Q: The target is an S1 motif domain-containing protein from Streptomyces: MTTEQSWEGAKRTYPLGSVAQGRVKDRFPYGVFLELDDAPGVNGFLDLVSYNPDGTLNDPEIPPVPLPQVGDRVEGVVADHVDRDRQIRIRVGPPFWES

The starting antibody Fv is: VH: EVQLVQSGAEVKKPGSSVKVSCKASGGTFSRYNFSWVRQAPGQGLEWMGGIIHYLDAINYAQKFQGRVTITADESTSTAYMELSSLRSEDTAVYYCARGDENGGLWFESWGQGTLVTVSS VL: NFMLTQPHSVSESPGKTVTISCTRSSGSIGTYNVYWYQQRPGSAPTTVIYRPDKRPSGVPDRFSGSIDSSSNSASLTISGLKTEDEADYYCQSYADTTPALVFGGGTKLTVL

Predicted starting complex, target first:
């Protein structure tokens, strides 16, 4: 299966608004890369502004919850398909503008 | 299959500027993050800055802030690093390095290096 | 701001195993992956470890990386040493508060 076929398949497996589960495989200051359970070899990505497990991200008086660590399991909602990067973008908790 | 080919060695005077190019072959240029890393003679590797496409931004190491400009030309698949106000301690080999095709920041590929000599 | 500290040099005989340490001065070593690069004299660096137990294609499995939280360090282990492994080795990780990359000072491996 080609890289492009795997990417198109991943978008069908993870439609927008669906639930995705995975494990953090790499971490950098602005986000984490996920190995998704049902699309191995396709990156999930969870950035700082999408990690809102406590619903407090929109409150400047509360420090943000730290991103998950390498090896952690993550469950979230598919928020976007980014074709440029072949990434399934994940949101955990409510969007920061709604909390 | 991916190659990063850098411009040739340069000899510069203190106070001048240098612009090093890094032409990437293979893959879609906009998918990759690029970094510039230098190495003074007998010294270790030092990150200067890079293009992080996810942030839609160019990031610089604090040490070089204000002296380094990193740019890219997608149409020619070429990244550039320009270092101004050169000093003798800027004598080094300058490497470009590229991440993986999925937006990763680790360095999957390295250019051959460009020696910049700054002498008075 | 943090530092990654490596021994300046290590040596070992062919066929033996060597371990190169990389100690983080502040923040937890486990927060980010640690990457390892090999640089032979006169050559550009190449990547030998980019995630725990992950090597780019063409890197032999005798190269491995690990993390030790108790000493706040990472290690590159090279088993079955060959003379071609003689090189400088650098670790690299990320700063917490600025999207900056930090290299260790480098370790010269001599295979005697």

A: Every effect described here comes from comparing predicted complexes, so structures and outcomes alike are computed, not measured.

Q: I number each chain sequentially, marking antibody residues H: or L: and leaving target residues unprefixed. Does H:E101D damage the interface?

A: No, binding is predicted to hold. H:Glu101 in CDR-H3 forms a salt bridge with Arg86, while the shorter aspartate keeps no lasting contact. That suggests the bridge adds little. The starting design stays in place.

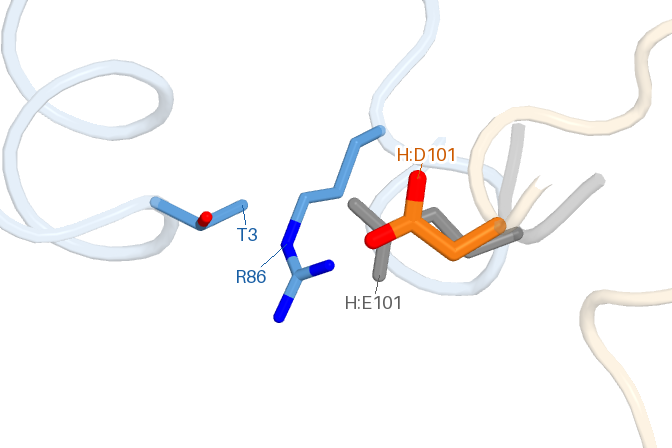
H:E101D near Thr3 and Arg86, with the old side chain gray, the new one orange and target residues blue. Only one of the repeated predictions is pictured each time, with dashes for its possible hydrogen bonds; some don't hold up in repeat predictions, and the text doesn't count them.

Q: What would you anticipate from H:Y54F?

A: A predicted improvement. In CDR-H2, H:Tyr54 lies against Phe45, Asp47 and Arg89 and hydrogen-bonds to Asp47. Phenylalanine settles instead among Phe28, Phe33, Phe45 and Asp85. Without its hydroxyl, the ring probably fits this aromatic patch on the target's strands more easily. This variant becomes the best design so far.

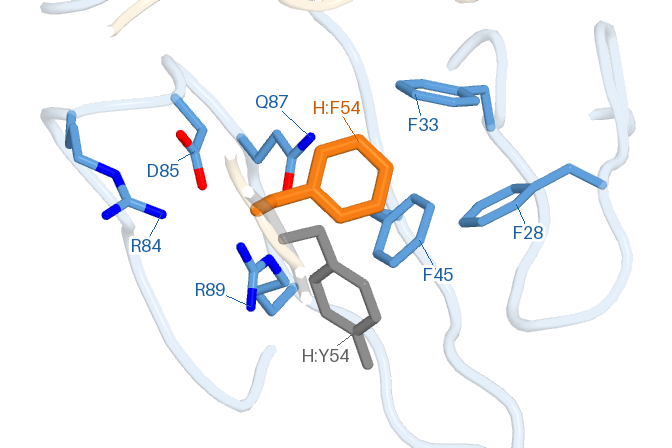
H:Y54F with target residues including Phe28, Phe33, Phe45 and Asp85.

Q: Up, down or flat: binding after L:P52N?

A: Far up, in the prediction. Neither residue at this CDR-L2 position makes steady contact with the target. Elsewhere, L:Thr31 gains a backbone-to-backbone hydrogen bond with Val70, and L:Asp96 a salt bridge with Arg27. Removing the rigid proline may let the light chain seat differently, though that is an inference. The replacement is carried forward.

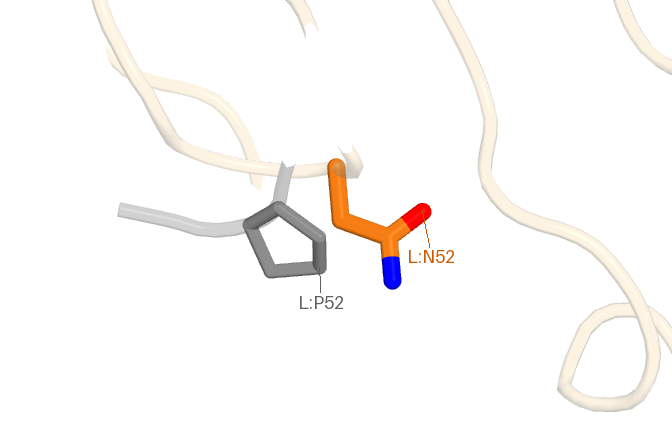
L:P52N, with no target residue close enough to draw.

Q: Would L:D96Y be worth keeping?

A: No, predicted binding declines. L:Asp96 in CDR-L3 pairs with Arg27, whereas the bulky, uncharged tyrosine finds no stable partner. New heavy-chain contacts with Asp85, Asn43 and Tyr30 apparently do not compensate, so aspartate stays.

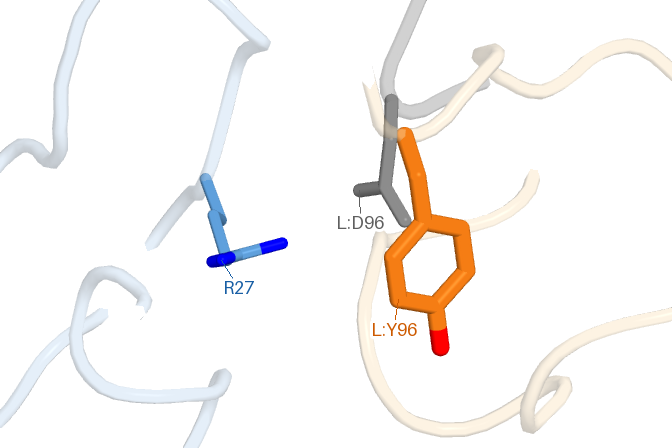
L:D96Y beside the target's Arg27.

Q: Can you tell me whether H:L55Y harms the interface?

A: Yes, binding is expected to suffer. Both leucine and tyrosine rest against Tyr30 from CDR-H2. With tyrosine, H:Phe54 picks up Arg89, but H:Asn102 loses its backbone hydrogen bond to Asn43. The larger ring may shift the neighboring loops without adding useful packing itself. Leucine is retained.

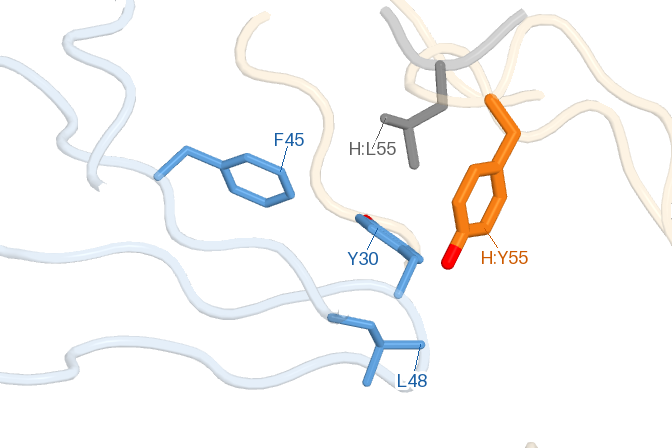
H:L55Y with Tyr30, Phe45 and Leu48.

Q: If you tried L:T31S, what outcome would you expect?

A: A decline in modelled binding. L:Thr31 in CDR-L1 sits against Arg27 and Gln69, and its backbone bonds to that of Val70. Serine offers only a hydrogen bond to Gln69. Threonine's extra methyl group probably supplies packing and helps position the backbone, and threonine stays.

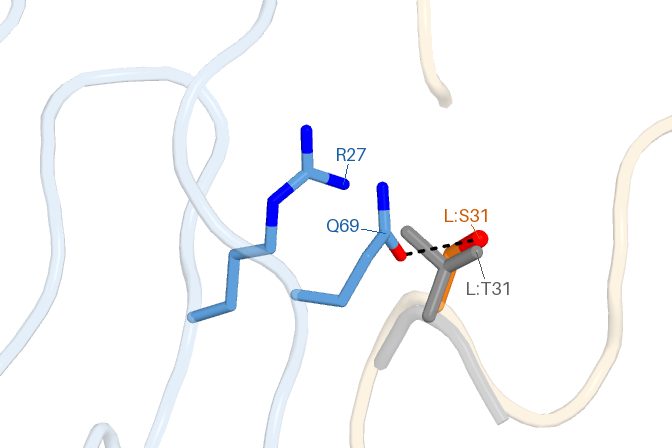
L:T31S next to Arg27 and Gln69.

Q: Is binding up, down or flat after L:Y94L?

A: Down, as computed. Leucine still touches Phe28, as L:Tyr94 in CDR-L3 does, and H:Glu101 gains a hydrogen bond to Thr3. However, the backbone bond between L:Thr31 and Val70 disappears. A flat aromatic ring may seat the light chain better than a branched side chain. The replacement is dropped.

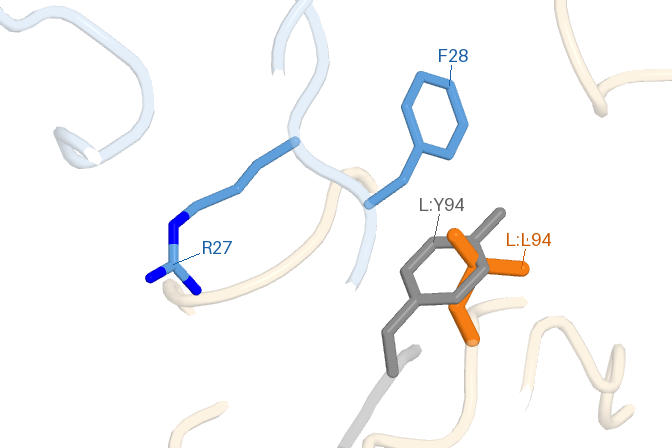
L:Y94L with Arg27 and Phe28.

Q: If L:Y32R were adopted, would it earn its place?

A: No, predicted binding falls sharply. L:Tyr32 in CDR-L1 leans on Arg27 and Phe28. The arginine variant cannot be placed on the target with confidence, so its contacts are unknown. Repulsion from Arg27 is plausible, but only a guess. The best design so far is unchanged.

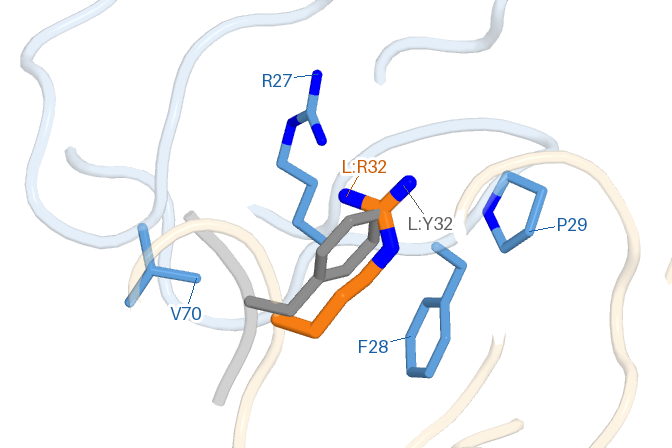
L:Y32R with Arg27, Phe28, Pro29 and Val70.

Q: Does H:R31N weaken the interface?

A: Yes, binding is predicted to weaken. H:Arg31 in CDR-H1 hydrogen-bonds to the backbone of Arg84 and lies against Arg86, despite their like charges. Asparagine merely grazes Arg84. Arginine's reach seems to outweigh any repulsion, and it is kept.

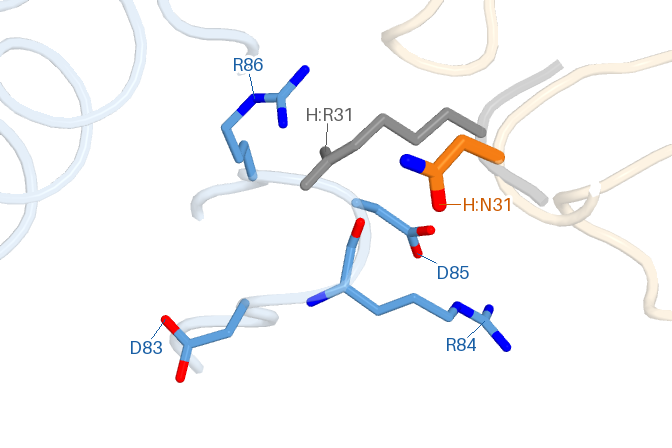
H:R31N beside Asp83, Arg84, Asp85 and Arg86.

Q: What outcome do you anticipate for L:Y32N?

A: An improvement in computed binding. Tyrosine's packing against Arg27 and Phe28 gives way to a hydrogen bond from asparagine to Arg27. H:Leu105 gains contact with Asp26 and L:Pro99 with Tyr30, although L:Asp96 loses its salt bridge. A small, neutral, polar group appears to suit Arg27 better than a ring or another positive charge. This is now the best design so far.

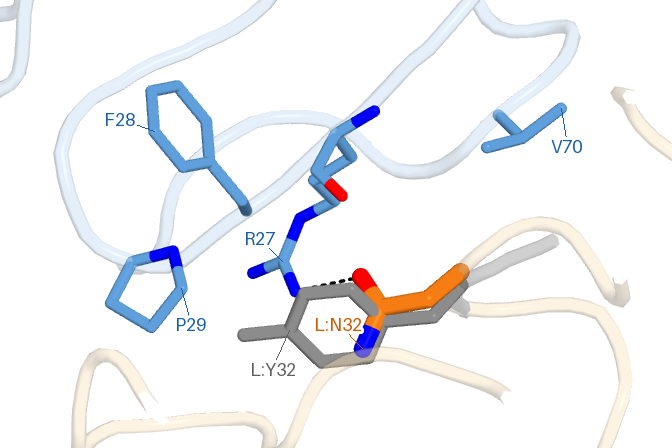
L:Y32N with Arg27, Phe28, Pro29 and Val70.

Q: And binding after H:N59Y: up, down or flat?

A: Flat, by prediction. H:Asn59 in CDR-H2 both touches Tyr30 and hydrogen-bonds to it. Tyrosine keeps only the packing, while L:Asp96 gains a backbone hydrogen bond to Arg27. The changes may roughly cancel, and asparagine remains.

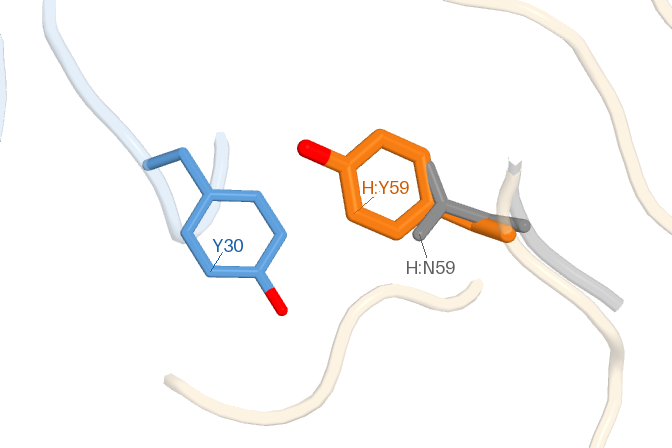
H:N59Y beside the target's Tyr30.

Q: Is H:S30D worth adopting?

A: Not especially; modelled binding barely changes. H:Ser30 in CDR-H1 only brushes Arg84, and aspartate makes no persistent contact. An opposite charge near an arginine does not guarantee a salt bridge. Serine stays.

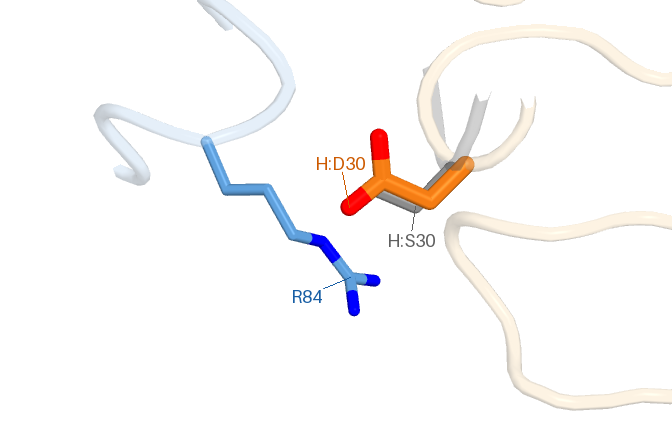
H:S30D with the target's Arg84.

Q: Would L:D96W damage the interface?

A: Yes, binding is expected to suffer badly. In the best design so far, L:Asp96 just skims Arg27 and Pro29. Tryptophan presses against Arg27, Pro66 and Leu67, and H:Phe54 and L:Asn32 add contacts. But H:Ile52 and H:Leu55 leave Phe28, and H:Asn59 loses its hydrogen bond to Tyr30. Accommodating the large ring seems to pull CDR-H2 out of position, so it is not kept.

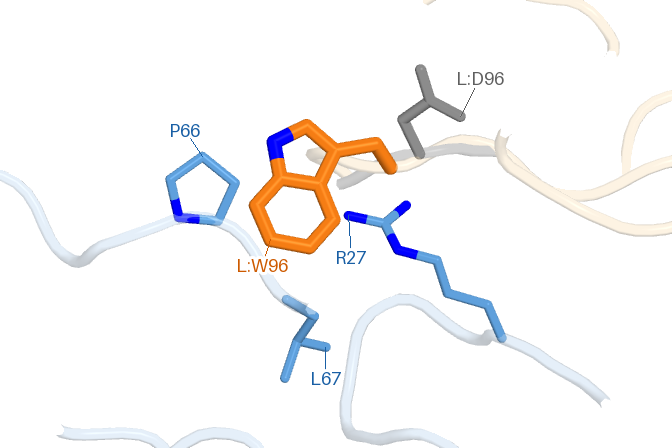
L:D96W with Arg27, Pro66 and Leu67.

Q: What would you expect of L:N33S?

A: A predicted decline. L:Asn33 in CDR-L1 hydrogen-bonds to Asp26 and the backbone of Lys25, and rests against Val70. Serine retains only the bond to Asp26, probably because it is too short to span these partners. Asparagine is retained.

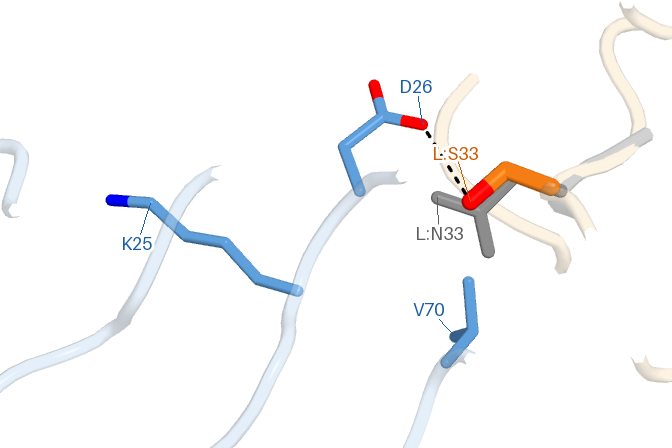
L:N33S with Lys25, Asp26 and Val70.

Q: Does binding go up, go down or stay flat with L:Y94G?

A: Far down, as modelled. L:Tyr94 covers Phe28 and Pro29, and glycine, lacking a side chain, holds neither. H:Ile52, H:Asn59 and H:Leu105 also lose packing, against Phe28, Tyr30 and Asp26 respectively. New bonds from H:Phe54 to Arg84 and L:Arg51 to Asp26 do not rescue the variant. The ring seems to support the wider interface, and it stays.

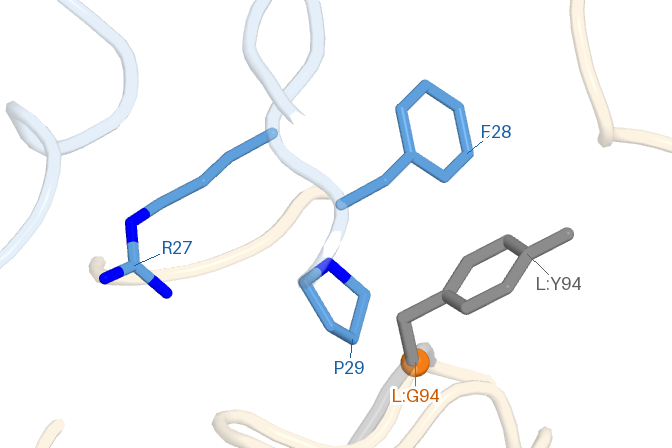
L:Y94G with Arg27, Phe28 and Pro29.

Q: Would L:Y94V be a replacement to keep?

A: No, computed binding drops steeply. Valine touches Phe28 and Pro29 as tyrosine does, so its own contacts do not explain the loss. Elsewhere, H:Ile52 and H:Leu55 come off Phe28 and H:Asn59 loses its bond to Tyr30, while other heavy-chain contacts form with Tyr30 and Asn43. Together with leucine and glycine, this suggests that tyrosine's size and shape help align both chains.

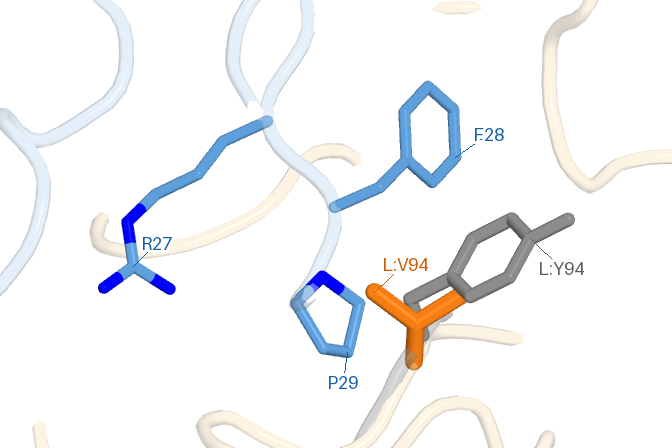
L:Y94V beside Arg27, Phe28 and Pro29.

Q: Does H:G103E hurt the interface?

A: Yes, predicted binding suffers. H:Gly103 in CDR-H3 lightly touches Phe33, and glutamate finds no steady partner. H:Ile52 and H:Leu55 lose Phe28, and H:Phe54 trades Asp85 for Tyr30, although H:Glu101 reaches Phe33 and L:Arg51 pairs with Asp26. Glycine's small size or flexibility may be what lets the loop fit, and it is kept.

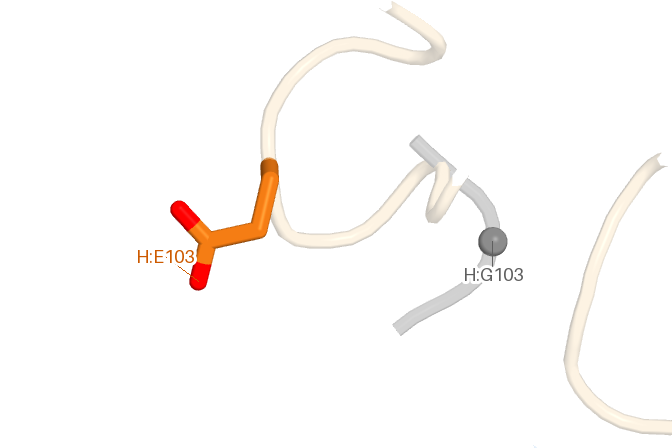
H:G103E, with the old binder laid onto the new pose and no target residue close enough to draw.

Q: Which design comes out best overall?

A: The one carrying H:Y54F/L:Y32N/L:P52N, which is predicted to bind far better than the start and has a confidently modelled interface. Its sequence is: VH: EVQLVQSGAEVKKPGSSVKVSCKASGGTFSRYNFSWVRQAPGQGLEWMGGIIHFLDAINYAQKFQGRVTITADESTSTAYMELSSLRSEDTAVYYCARGDENGGLWFESWGQGTLVTVSS VL: NFMLTQPHSVSESPGKTVTISCTRSSGSIGTNNVYWYQQRPGSAPTTVIYRNDKRPSGVPDRFSGSIDSSSNSASLTISGLKTEDEADYYCQSYADTTPALVFGGGTKLTVL

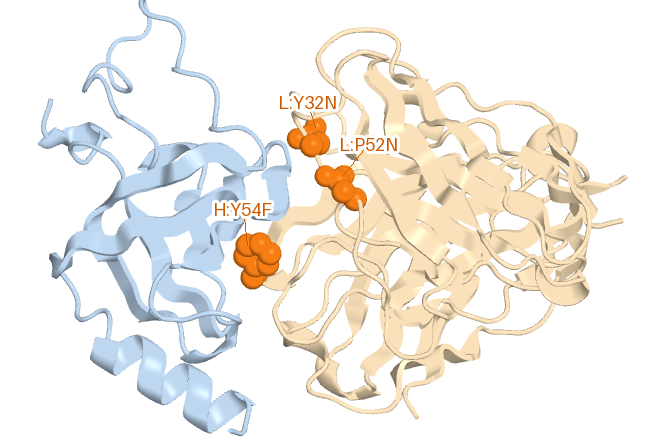
The whole final complex, with the target pale blue, the binder pale orange and side chains that differ from the start as orange spheres.

Q: What does this target want from a binder?

A: The predictions favor hydrophobic cover for Phe28, Tyr30, Phe33 and Phe45. H:Ile52, H:Phe54, H:Leu55, H:Leu105 and L:Tyr94 supply much of it. Phenylalanine is preferred to tyrosine at H:54, leucine to tyrosine at H:55, and tyrosine to every smaller residue tried at L:94.

Around that patch, they favor polar side chains of the right reach: L:Thr31 at Gln69 and Val70, L:Asn32 at Arg27, L:Asn33 at Lys25 and Asp26, and H:Arg31 at the Arg84 backbone. Residues with little or no contact matter too, with asparagine preferred to proline at L:52 and glycine to glutamate at H:103.

They argue against arginine at L:32, bulky aromatics at L:96, and trimming H:Arg31, L:Thr31 or L:Asn33. Salt bridges look less decisive, and new contacts do not pay off in the variants where CDR-H2 loses its packing against Phe28.